# Side-chain replacements in a minibinder for an SRPBCC family protein

The target was an SRPBCC family protein from the Bacteroidota/Chlorobiota group.

Target sequence: MNPNRRLNKVTVKKKINSNLDDLWNLISKPGHLNLVHPFCKSNYVINWPGSNSIDVLVYLNNLTFYRKFRKWDYKKGYELLIGKKNGEQSYVKWKISSENKSIFLSIEVYPYFFKGVPKILSWIPFNIFIRPKLTRYLDSVISGINWYLDNNEKVPPNFFGKHQWFS

Starting binder: SEEEQEALVERMMARLPDVSPRTQRYARLAMRAMAKIAEAGGGMSPEELEDFMAKYVPHVKKYDRAQRQ

Computed backbone of the complex, before any changes:
């Protein structure tokens, strides 16, 4: 593996048990994180929908992030900046794809940590400090989306376990 | 605390007196990030963090030598 040629990012991709329309209708709905996100205390919009959307995600431990959308690709996904109101921002991509008639959702996060540090210097600490925590987080979020699509029930707090950063 | 974080970072930077100013800047950024993440519940004790940073110092020196070529 050549760490110098990898962006510092974390990606989780999972099969979605619903059709495309149901997935898109859910993730494009204002306040959808209240329904699906196991670490969400509160989610509310400032501006919605589209590429100029802004919403607020309050985590269970009261950490508060703003999501500022930058791309909105109807039935294909969206991209956004996330972080504290006046803090450093991470970049996030939500992508819907289809393989053999199955629908998949991937979420990629490019964390602000180690921004401005050459990859060769940041690769090892990124994989120790960031990747495990973010992978578990993203897996829980997509699992919550599947749970809601399967059961039409709000995902309870910490349903897939607590998280050190957000619970 | 931020004071404790900065004290640790500067202790580690004292082990890098001969690297370029650019490499010093990158090392500080990386070590500050490590300290912030560890304090926010990274699952690493202060002793483990300091030990990891000490082992990171030779890696920074290797990077700096490669840049001078």
């Amino acid at each position: 593996m050549n760490p110098n040629r990898r962006l510092n990012k974390v990606t989780v991709k999972k099969k979605i048990n619903s059709n495309l329309d149901d997935l898109w209708n859910l993730i494009s709905k204002p306040g959808h994180l209240n329904l699906v996100h196991p670490f969400c205390k509160s989610n509310y919009v400032i501006n919605w929908p589209g590429s100029n959307s802004i919403d607020v995600l309050v985590y269970l431990n009261n950490l508060t992030f703003y999501r500022k959308f930058r791309k909105w690709d109807y039935k294909k996904g969206y991209e956004l900046l996330i972080g504290k109101k006046n803090g450093e921002q991470s970049y996030v991509k939500w992508k819907i794809s289809s393989e053999n008639k199955s629908i998949f959702l991937s979420i990629e996060v490019y964390p602000y940590f180690f921004k401005g540090v050459p990859k060769i210097l940041s690769w090892i600490p990124f994989n120790i400090f960031i990747r495990p925590k973010l992978t578990r987080y993203l897996d829980s979020v997509i699992s919550g989306i599947n749970w809601y699509l399967d059961n039409n029930e709000k995902v309870p707090p910490n349903f897939f376990g607590k998280h050190q950063w957000f619970s | 605390s931020e004071e404790e974080q900065e004290a640790l970072v500067e202790r580690m930077m004292a082990r890098l007196p001969d690297v370029s100013p650019r490499t010093q800047r990158y090392a500080r950024l990386a070590m500050r990030a490590m300290a912030k993440i560890a304090e926010a519940g990274g699952g690493m004790s202060p002793e483990e963090l300091e030990d990891f940073m000490a082992k990171y110092v030779p890696h920074v020196k290797k990077y700096d030598r490669a840049q001078r070529q």

All structures and binding effects here came from model predictions, so experiments might show something different.

## M34I and Y63M

The first mutant combined M34I with Y63M, and predicted binding was about unchanged. In the binder's second helix, Ile34 met target Phe114, Pro125 and Phe129, just as methionine had. In the third helix, Met63 took over the tyrosine's contacts with target Pro118, Ile120 and Leu121. Both replacements kept nonpolar side chains against nonpolar partners, which may be why the pair was tolerated despite some lost contacts elsewhere. The starting design remained the current lead.

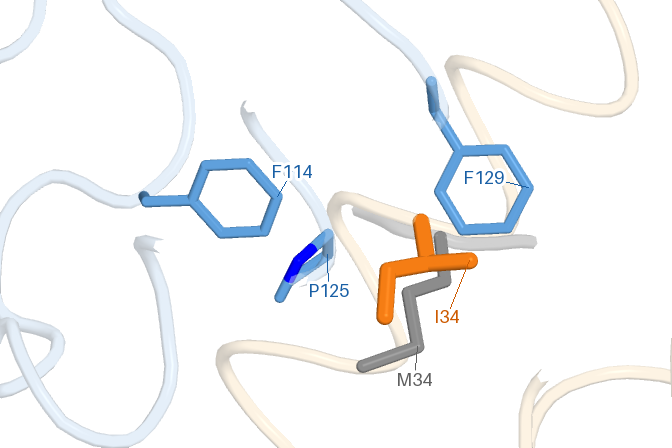
M34I beside target Phe114, Pro125 and Phe129, with the old side chain in gray, the new one in orange and target residues in blue. The close-ups each come from a single predicted structure, whose polar contacts are dashed; the description keeps to bonds found in a majority of the models.

## D51A

D51A scored about level with the current lead and was not kept. Neither aspartate nor alanine at this third-helix position touched the target consistently, so the lost charge probably mattered little to the interface.

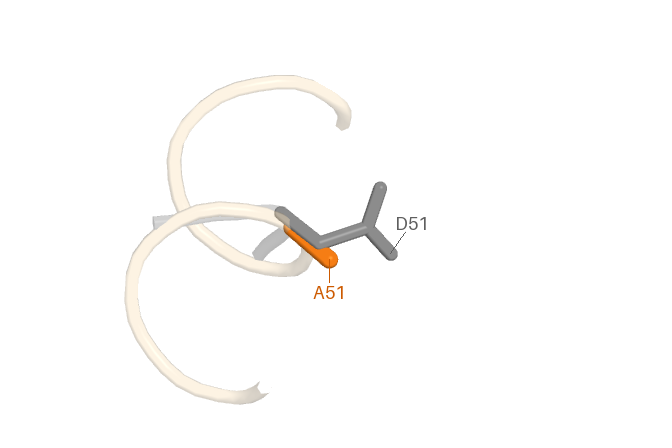
D51A, with no target residue near enough to be drawn.

## Y56G

With Y56G, predicted affinity was far lower. Tyr56, in the binder's third helix, had rested against target Leu121 and Pro125 and hydrogen-bonded to the Leu121 backbone. The mutant could not be placed on the target with confidence, so its contacts were unknown. Glycine removes the whole side chain and also favors helices poorly, and either effect could have contributed.

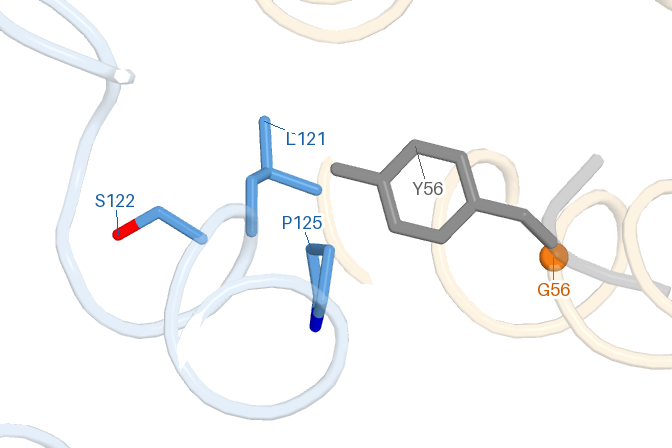
Y56G laid onto the earlier design's pose, near target Leu121, Ser122 and Pro125.

## M34P

The M34P mutant was predicted to bind worse. Proline reached target Phe129 but lost the methionine's contacts with Phe114 and Pro125. Binder Ile37 also left target Phe114, and binder Leu49 left Phe129. Proline lacks the backbone NH needed for helical hydrogen bonding, so it may have distorted the second helix as well as covering less surface.

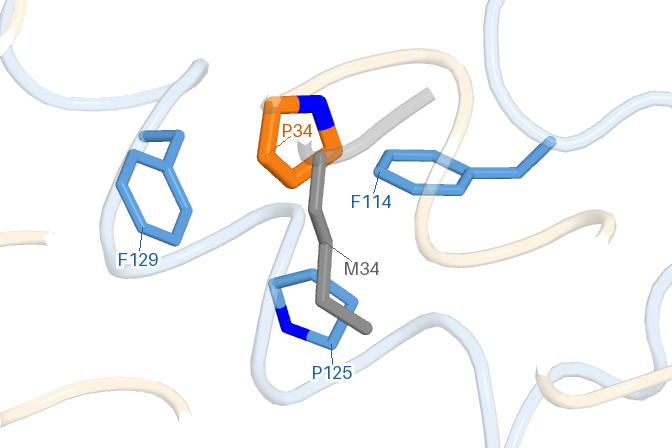
M34P with target Phe114, Pro125 and Phe129.

## Y56F

Y56F left predicted binding essentially unchanged, and the current lead stayed. Without the hydroxyl, the hydrogen bond to the target's Leu121 backbone disappeared, but the ring still lay against Leu121 and Pro125. Set beside the glycine result, this suggested that the ring mattered much more than the hydrogen bond.

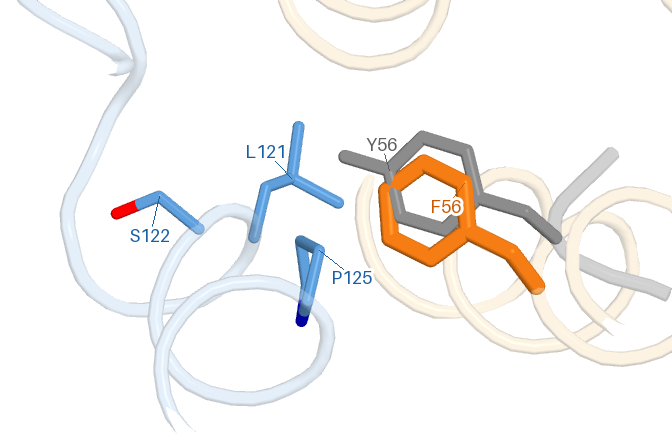
Y56F with target Leu121, Ser122 and Pro125.

## I37P

I37P was predicted to destabilize the complex severely. From the binder's second helix, Ile37 had reached a hydrophobic cluster of target Phe113, Phe114, Phe129 and Ile130. Proline held on to none of these. A salt bridge appeared between binder Glu48 and target Lys133, but it apparently could not offset the lost packing and the likely strain on the helix.

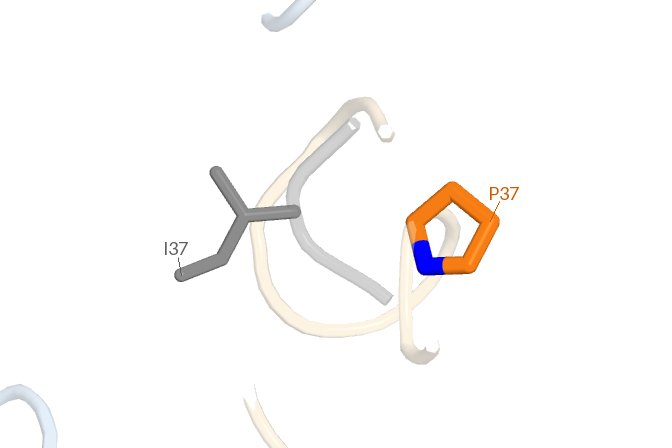
I37P, with the old binder laid onto the new pose and no target residue close enough to draw.

## G41A and Y56E

Together, G41A and Y56E scored far below the current lead. Gly41, in the loop between the binder's second and third helices, had only grazed target Lys133, Gln164 and Trp165. The mutant had no reliable modelled placement. Swapping the ring at 56 for a charge beside nonpolar target Leu121 and Pro125 was a plausible cause, although the loop replacement could also have contributed.

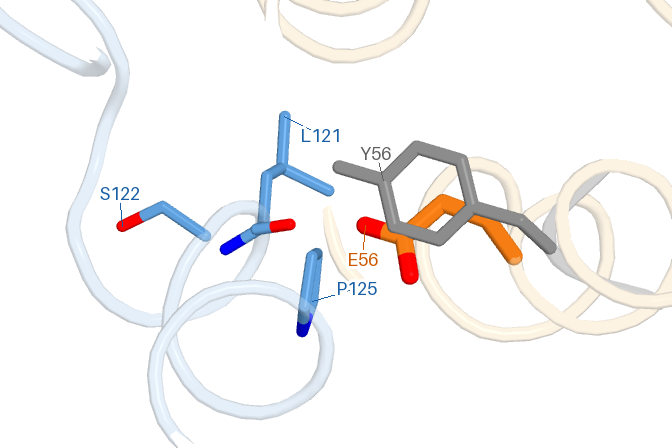
Y56E with target Leu121, Ser122 and Pro125.

## L49I

Predicted binding was sharply reduced by L49I. Leu49, in the binder's third helix, had touched target Phe129, whereas isoleucine made no lasting contact. Binder Ile37 also lost target Phe114 and Phe129 while picking up Trp165. Isoleucine is as large as leucine but branches closer to the backbone, so the altered shape may have disturbed the way both helices met the target.

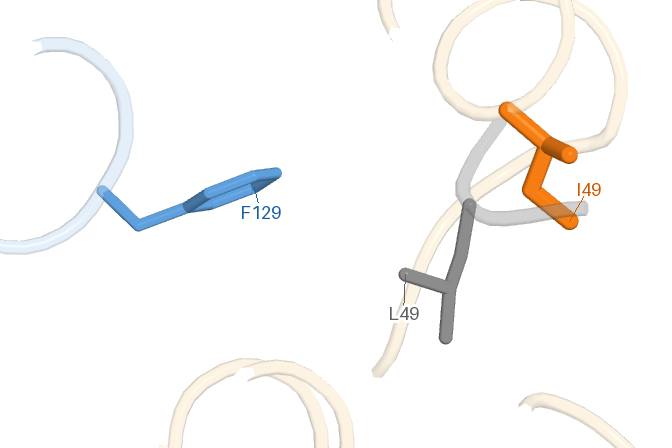
L49I near target Phe129.

## L29F

For L29F, predicted affinity was lower. The new ring in the second helix kept leucine's contact with target Val117 and added Phe114. However, binder Met34 and Ile37 both lost Phe114. The ring may have gained its contact at the expense of more useful packing by those residues.

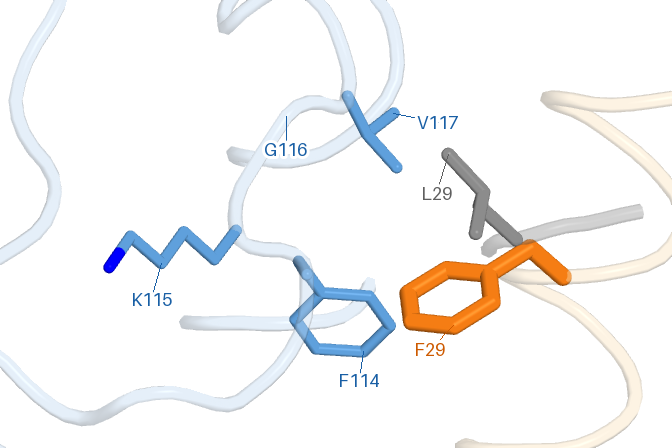
L29F with target Phe114, Lys115, Gly116 and Val117.

## L49K

L49K was predicted to bind worse than the current lead. Lysine failed to keep leucine's contact with target Phe129, though no other contacts were lost. With isoleucine also having lost that ring, the position seemed to need leucine's particular shape and not just a hydrophobic or long side chain.

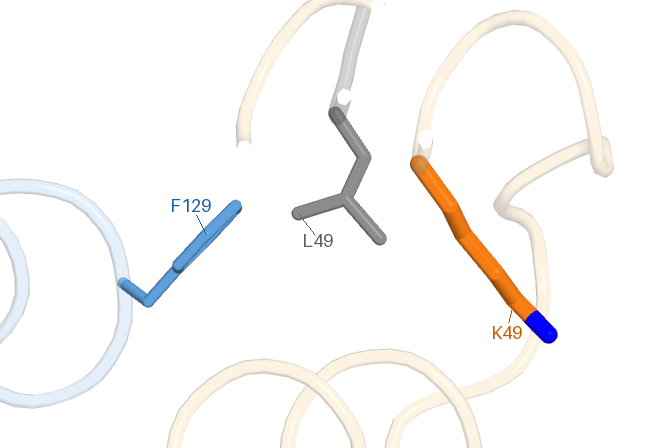
L49K near target Phe129.

## G41N and F52I

The mutant carrying G41N and F52I scored below the current lead. In the binder's loop, Asn41 gained contact with target Lys133 and Trp165, including a hydrogen bond to the latter. In the third helix, Ile52 retained target Ile128 and Phe129 but lost Ile124 and Pro125, which the larger phenylalanine had covered. That loss may have outweighed the loop's gains, but neither replacement was tested alone.

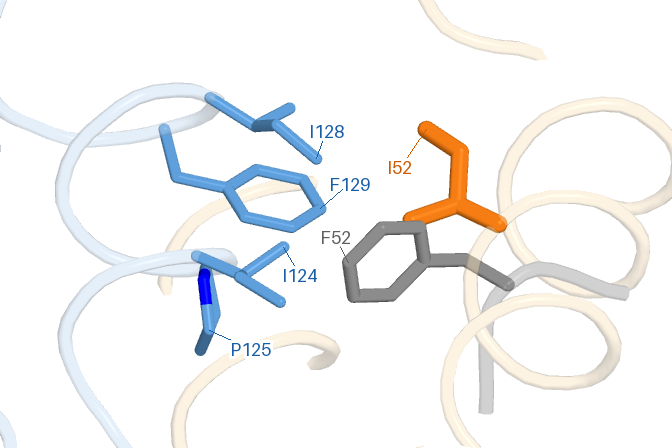
F52I with target Ile124, Pro125, Ile128 and Phe129.

## Y26L

Y26L reduced predicted binding. Leucine in the second helix still touched target Pro118 and Leu121 but no longer reached Gly116. Other binder residues slipped too: Leu29 from target Val117, Ala30 from Phe114 and Tyr56 from Leu121. The broad tyrosine ring may have helped seat this end of the interface.

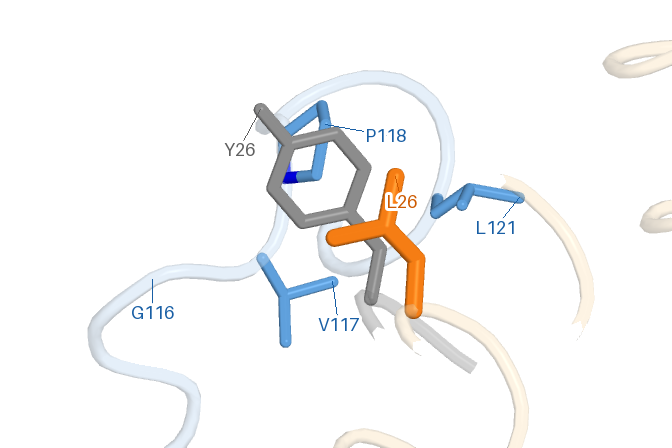
Y26L with target Gly116, Val117, Pro118 and Leu121.

## A33I

Predicted affinity fell steeply with A33I. Isoleucine touched target Phe114, as alanine had, but one helical turn away binder Ile37 lost Phe114 and Phe129. Binder Leu49 lost Phe129 as well. The likely explanation was crowding, with the branched side chain holding the second helix away from the target's aromatic cluster.

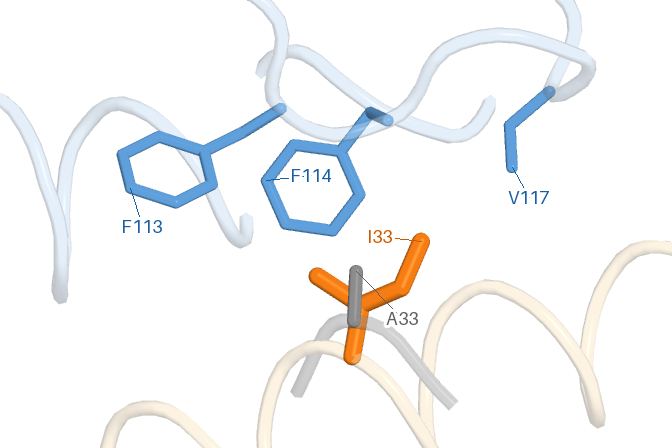
A33I with target Phe113, Phe114 and Val117.

## G42S

G42S was predicted to bind better. Gly42, in the binder's loop, had only brushed target Lys133 and Gln164. Serine lay against target Phe129 and formed a backbone hydrogen bond to Gln164, while neighboring binder Gly41 gained one to target Trp165. Serine allows fewer backbone conformations than glycine, so it may have settled the loop against the target. This mutant became the current lead.

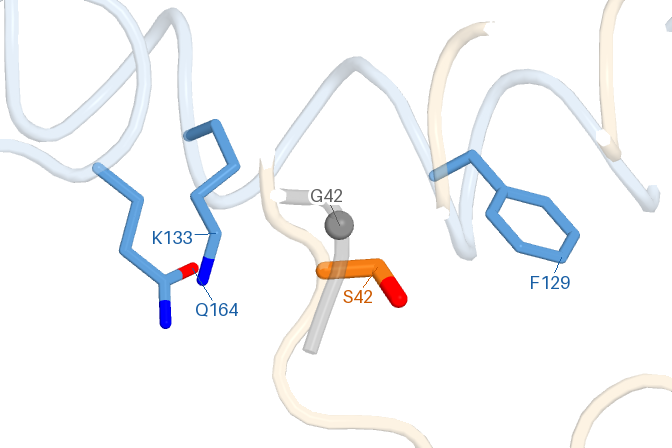
G42S with target Phe129, Lys133 and Gln164.

## A40M

Added to the G42S design, A40M improved predicted binding. Ala40, at the end of the second helix, had scarcely reached target Gln164 and Trp165. Methionine extended to target Phe113 and Trp165, and binder Lys36 gained a hydrogen bond to target Tyr112. A long, flexible, nonpolar side chain fits well against aromatic rings, and here it probably covered surface that alanine had left unused. The current lead now carried both replacements.

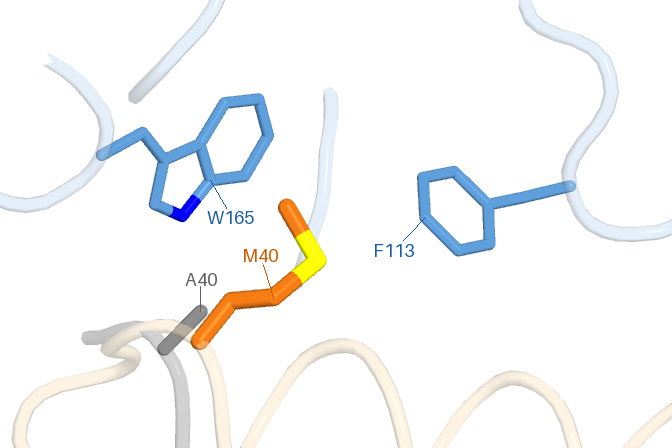
A40M with target Phe113 and Trp165.

## I37L and P58E

The pair I37L and P58E scored above the current lead. Leu37 kept the contacts with target Phe113, Phe114, Phe129 and Ile130 and added Trp165. Position 58 had no persistent target contact as either proline or glutamate, but removing a proline could have made the third helix more regular. Some contacts were lost, from binder Tyr26 to target Gly116, His59 to Leu121 and Tyr63 to Pro118. The gain could not be assigned to either replacement, and both were carried forward.

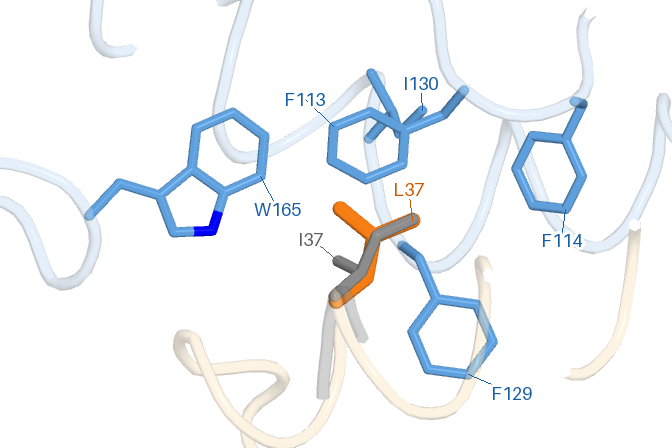
I37L with target Phe113, Phe114, Phe129, Ile130 and Trp165.

## A33Q and Y63E

A33Q with Y63E was predicted to destabilize the complex. Gln33 still touched target Phe113 and Phe114, and Glu63 still touched Ile120 and Leu121, but both placed polar groups against nonpolar surfaces. Binder Ala30 also lost target Val117, and binder Lys36 lost Phe113. Crowding at 33, the cost of shielding a charge from water at 63, or both could have been responsible.

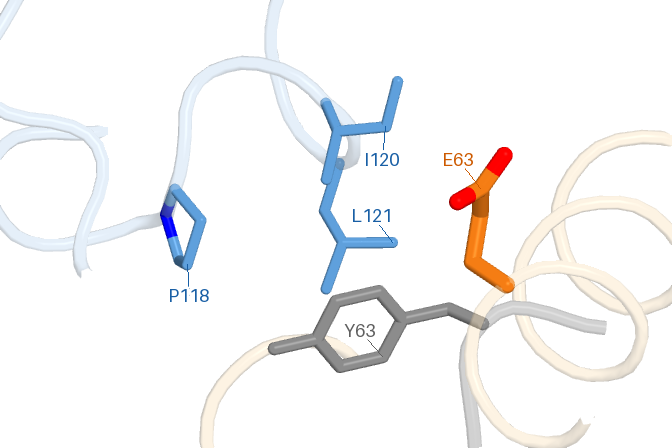
Y63E with target Pro118, Ile120 and Leu121.

## L29R

L29R made no clear difference to predicted affinity and was not adopted. Arginine kept target Val117, added contact with Lys115 and hydrogen-bonded to that residue's backbone. Elsewhere, Val117 traded binder Ala30 for Tyr26. Unlike phenylalanine at 29, arginine displaced nothing from target Phe114, which may explain why it was tolerated.

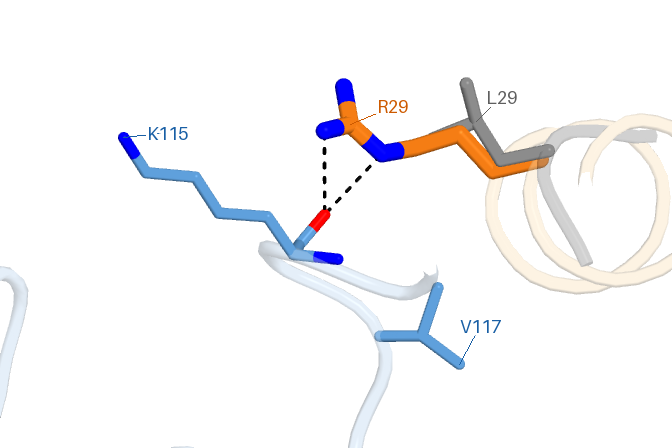
L29R with target Lys115 and Val117.

## A30V and L37A

With A30V and L37A, the mutant was predicted to bind much worse. In the second helix, Val30 kept target Phe114 and Val117 and added Pro125, but Ala37 retained only Phe129 from the leucine's cluster. Binder Met34 lost target Phe114, while binder Lys36 and Met40 lost Phe113. Emptying the space at 37 was the likelier cause, though crowding by valine could not be excluded.

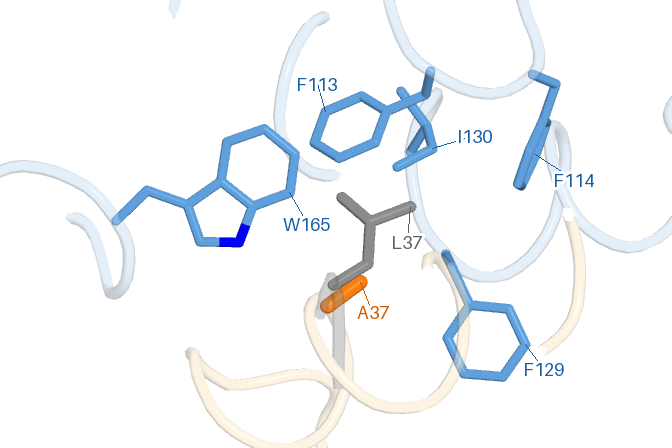
L37A with target Phe113, Phe114, Phe129, Ile130 and Trp165.

## The final design

The best design carried I37L, A40M, G42S and P58E. It was predicted to bind far better than the starting binder, and its interface was modelled with confidence.

Final binder: SEEEQEALVERMMARLPDVSPRTQRYARLAMRAMAKLAEMGSGMSPEELEDFMAKYVEHVKKYDRAQRQ

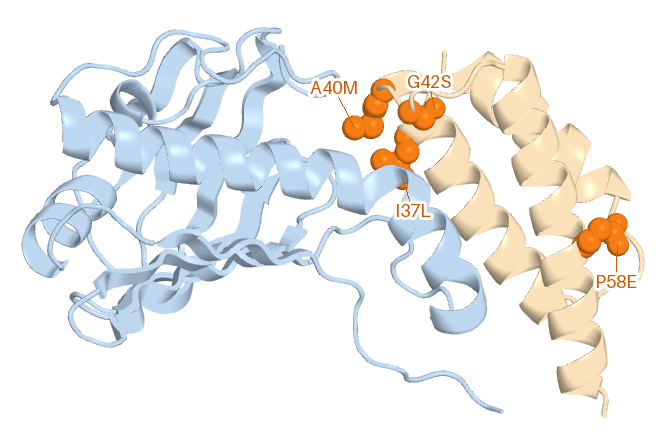
The final complex, with the target in pale blue, the binder in pale orange and side chains that differ from the start as orange spheres.

## What the predictions favored for this target

The predictions favored close nonpolar packing around target Phe113, Phe114, Phe129, Ile130 and Trp165. On the binder, that meant leucine or isoleucine at 37, methionine at 40, leucine at 49 and a hydrophobic residue such as methionine at 34, with a small alanine at 33 to leave them room. In the loop, serine was preferred to glycine at 42.

Along the target stretch from Pro118 to Ile128, the predictions favored aromatic side chains at binder positions 26 and 56, and probably 52. The hydroxyl at 56 was dispensable. Position 63 appeared to accept tyrosine or methionine, and position 29 accepted leucine or arginine. Away from the interface, alanine at 51 was neutral, and glutamate in place of proline at 58 was supported only in combination with I37L.

The predictions argued against proline at 34 or 37, isoleucine or lysine at 49, extra bulk at 33, phenylalanine at 29 and removal of the ring at 26 or 56. Shrinking 37 and putting glutamate at 56 or 63 also looked unfavorable, though each was seen only in a paired mutant. New contacts generally did not pay off when they came at the cost of existing packing on target Phe114 and Phe129.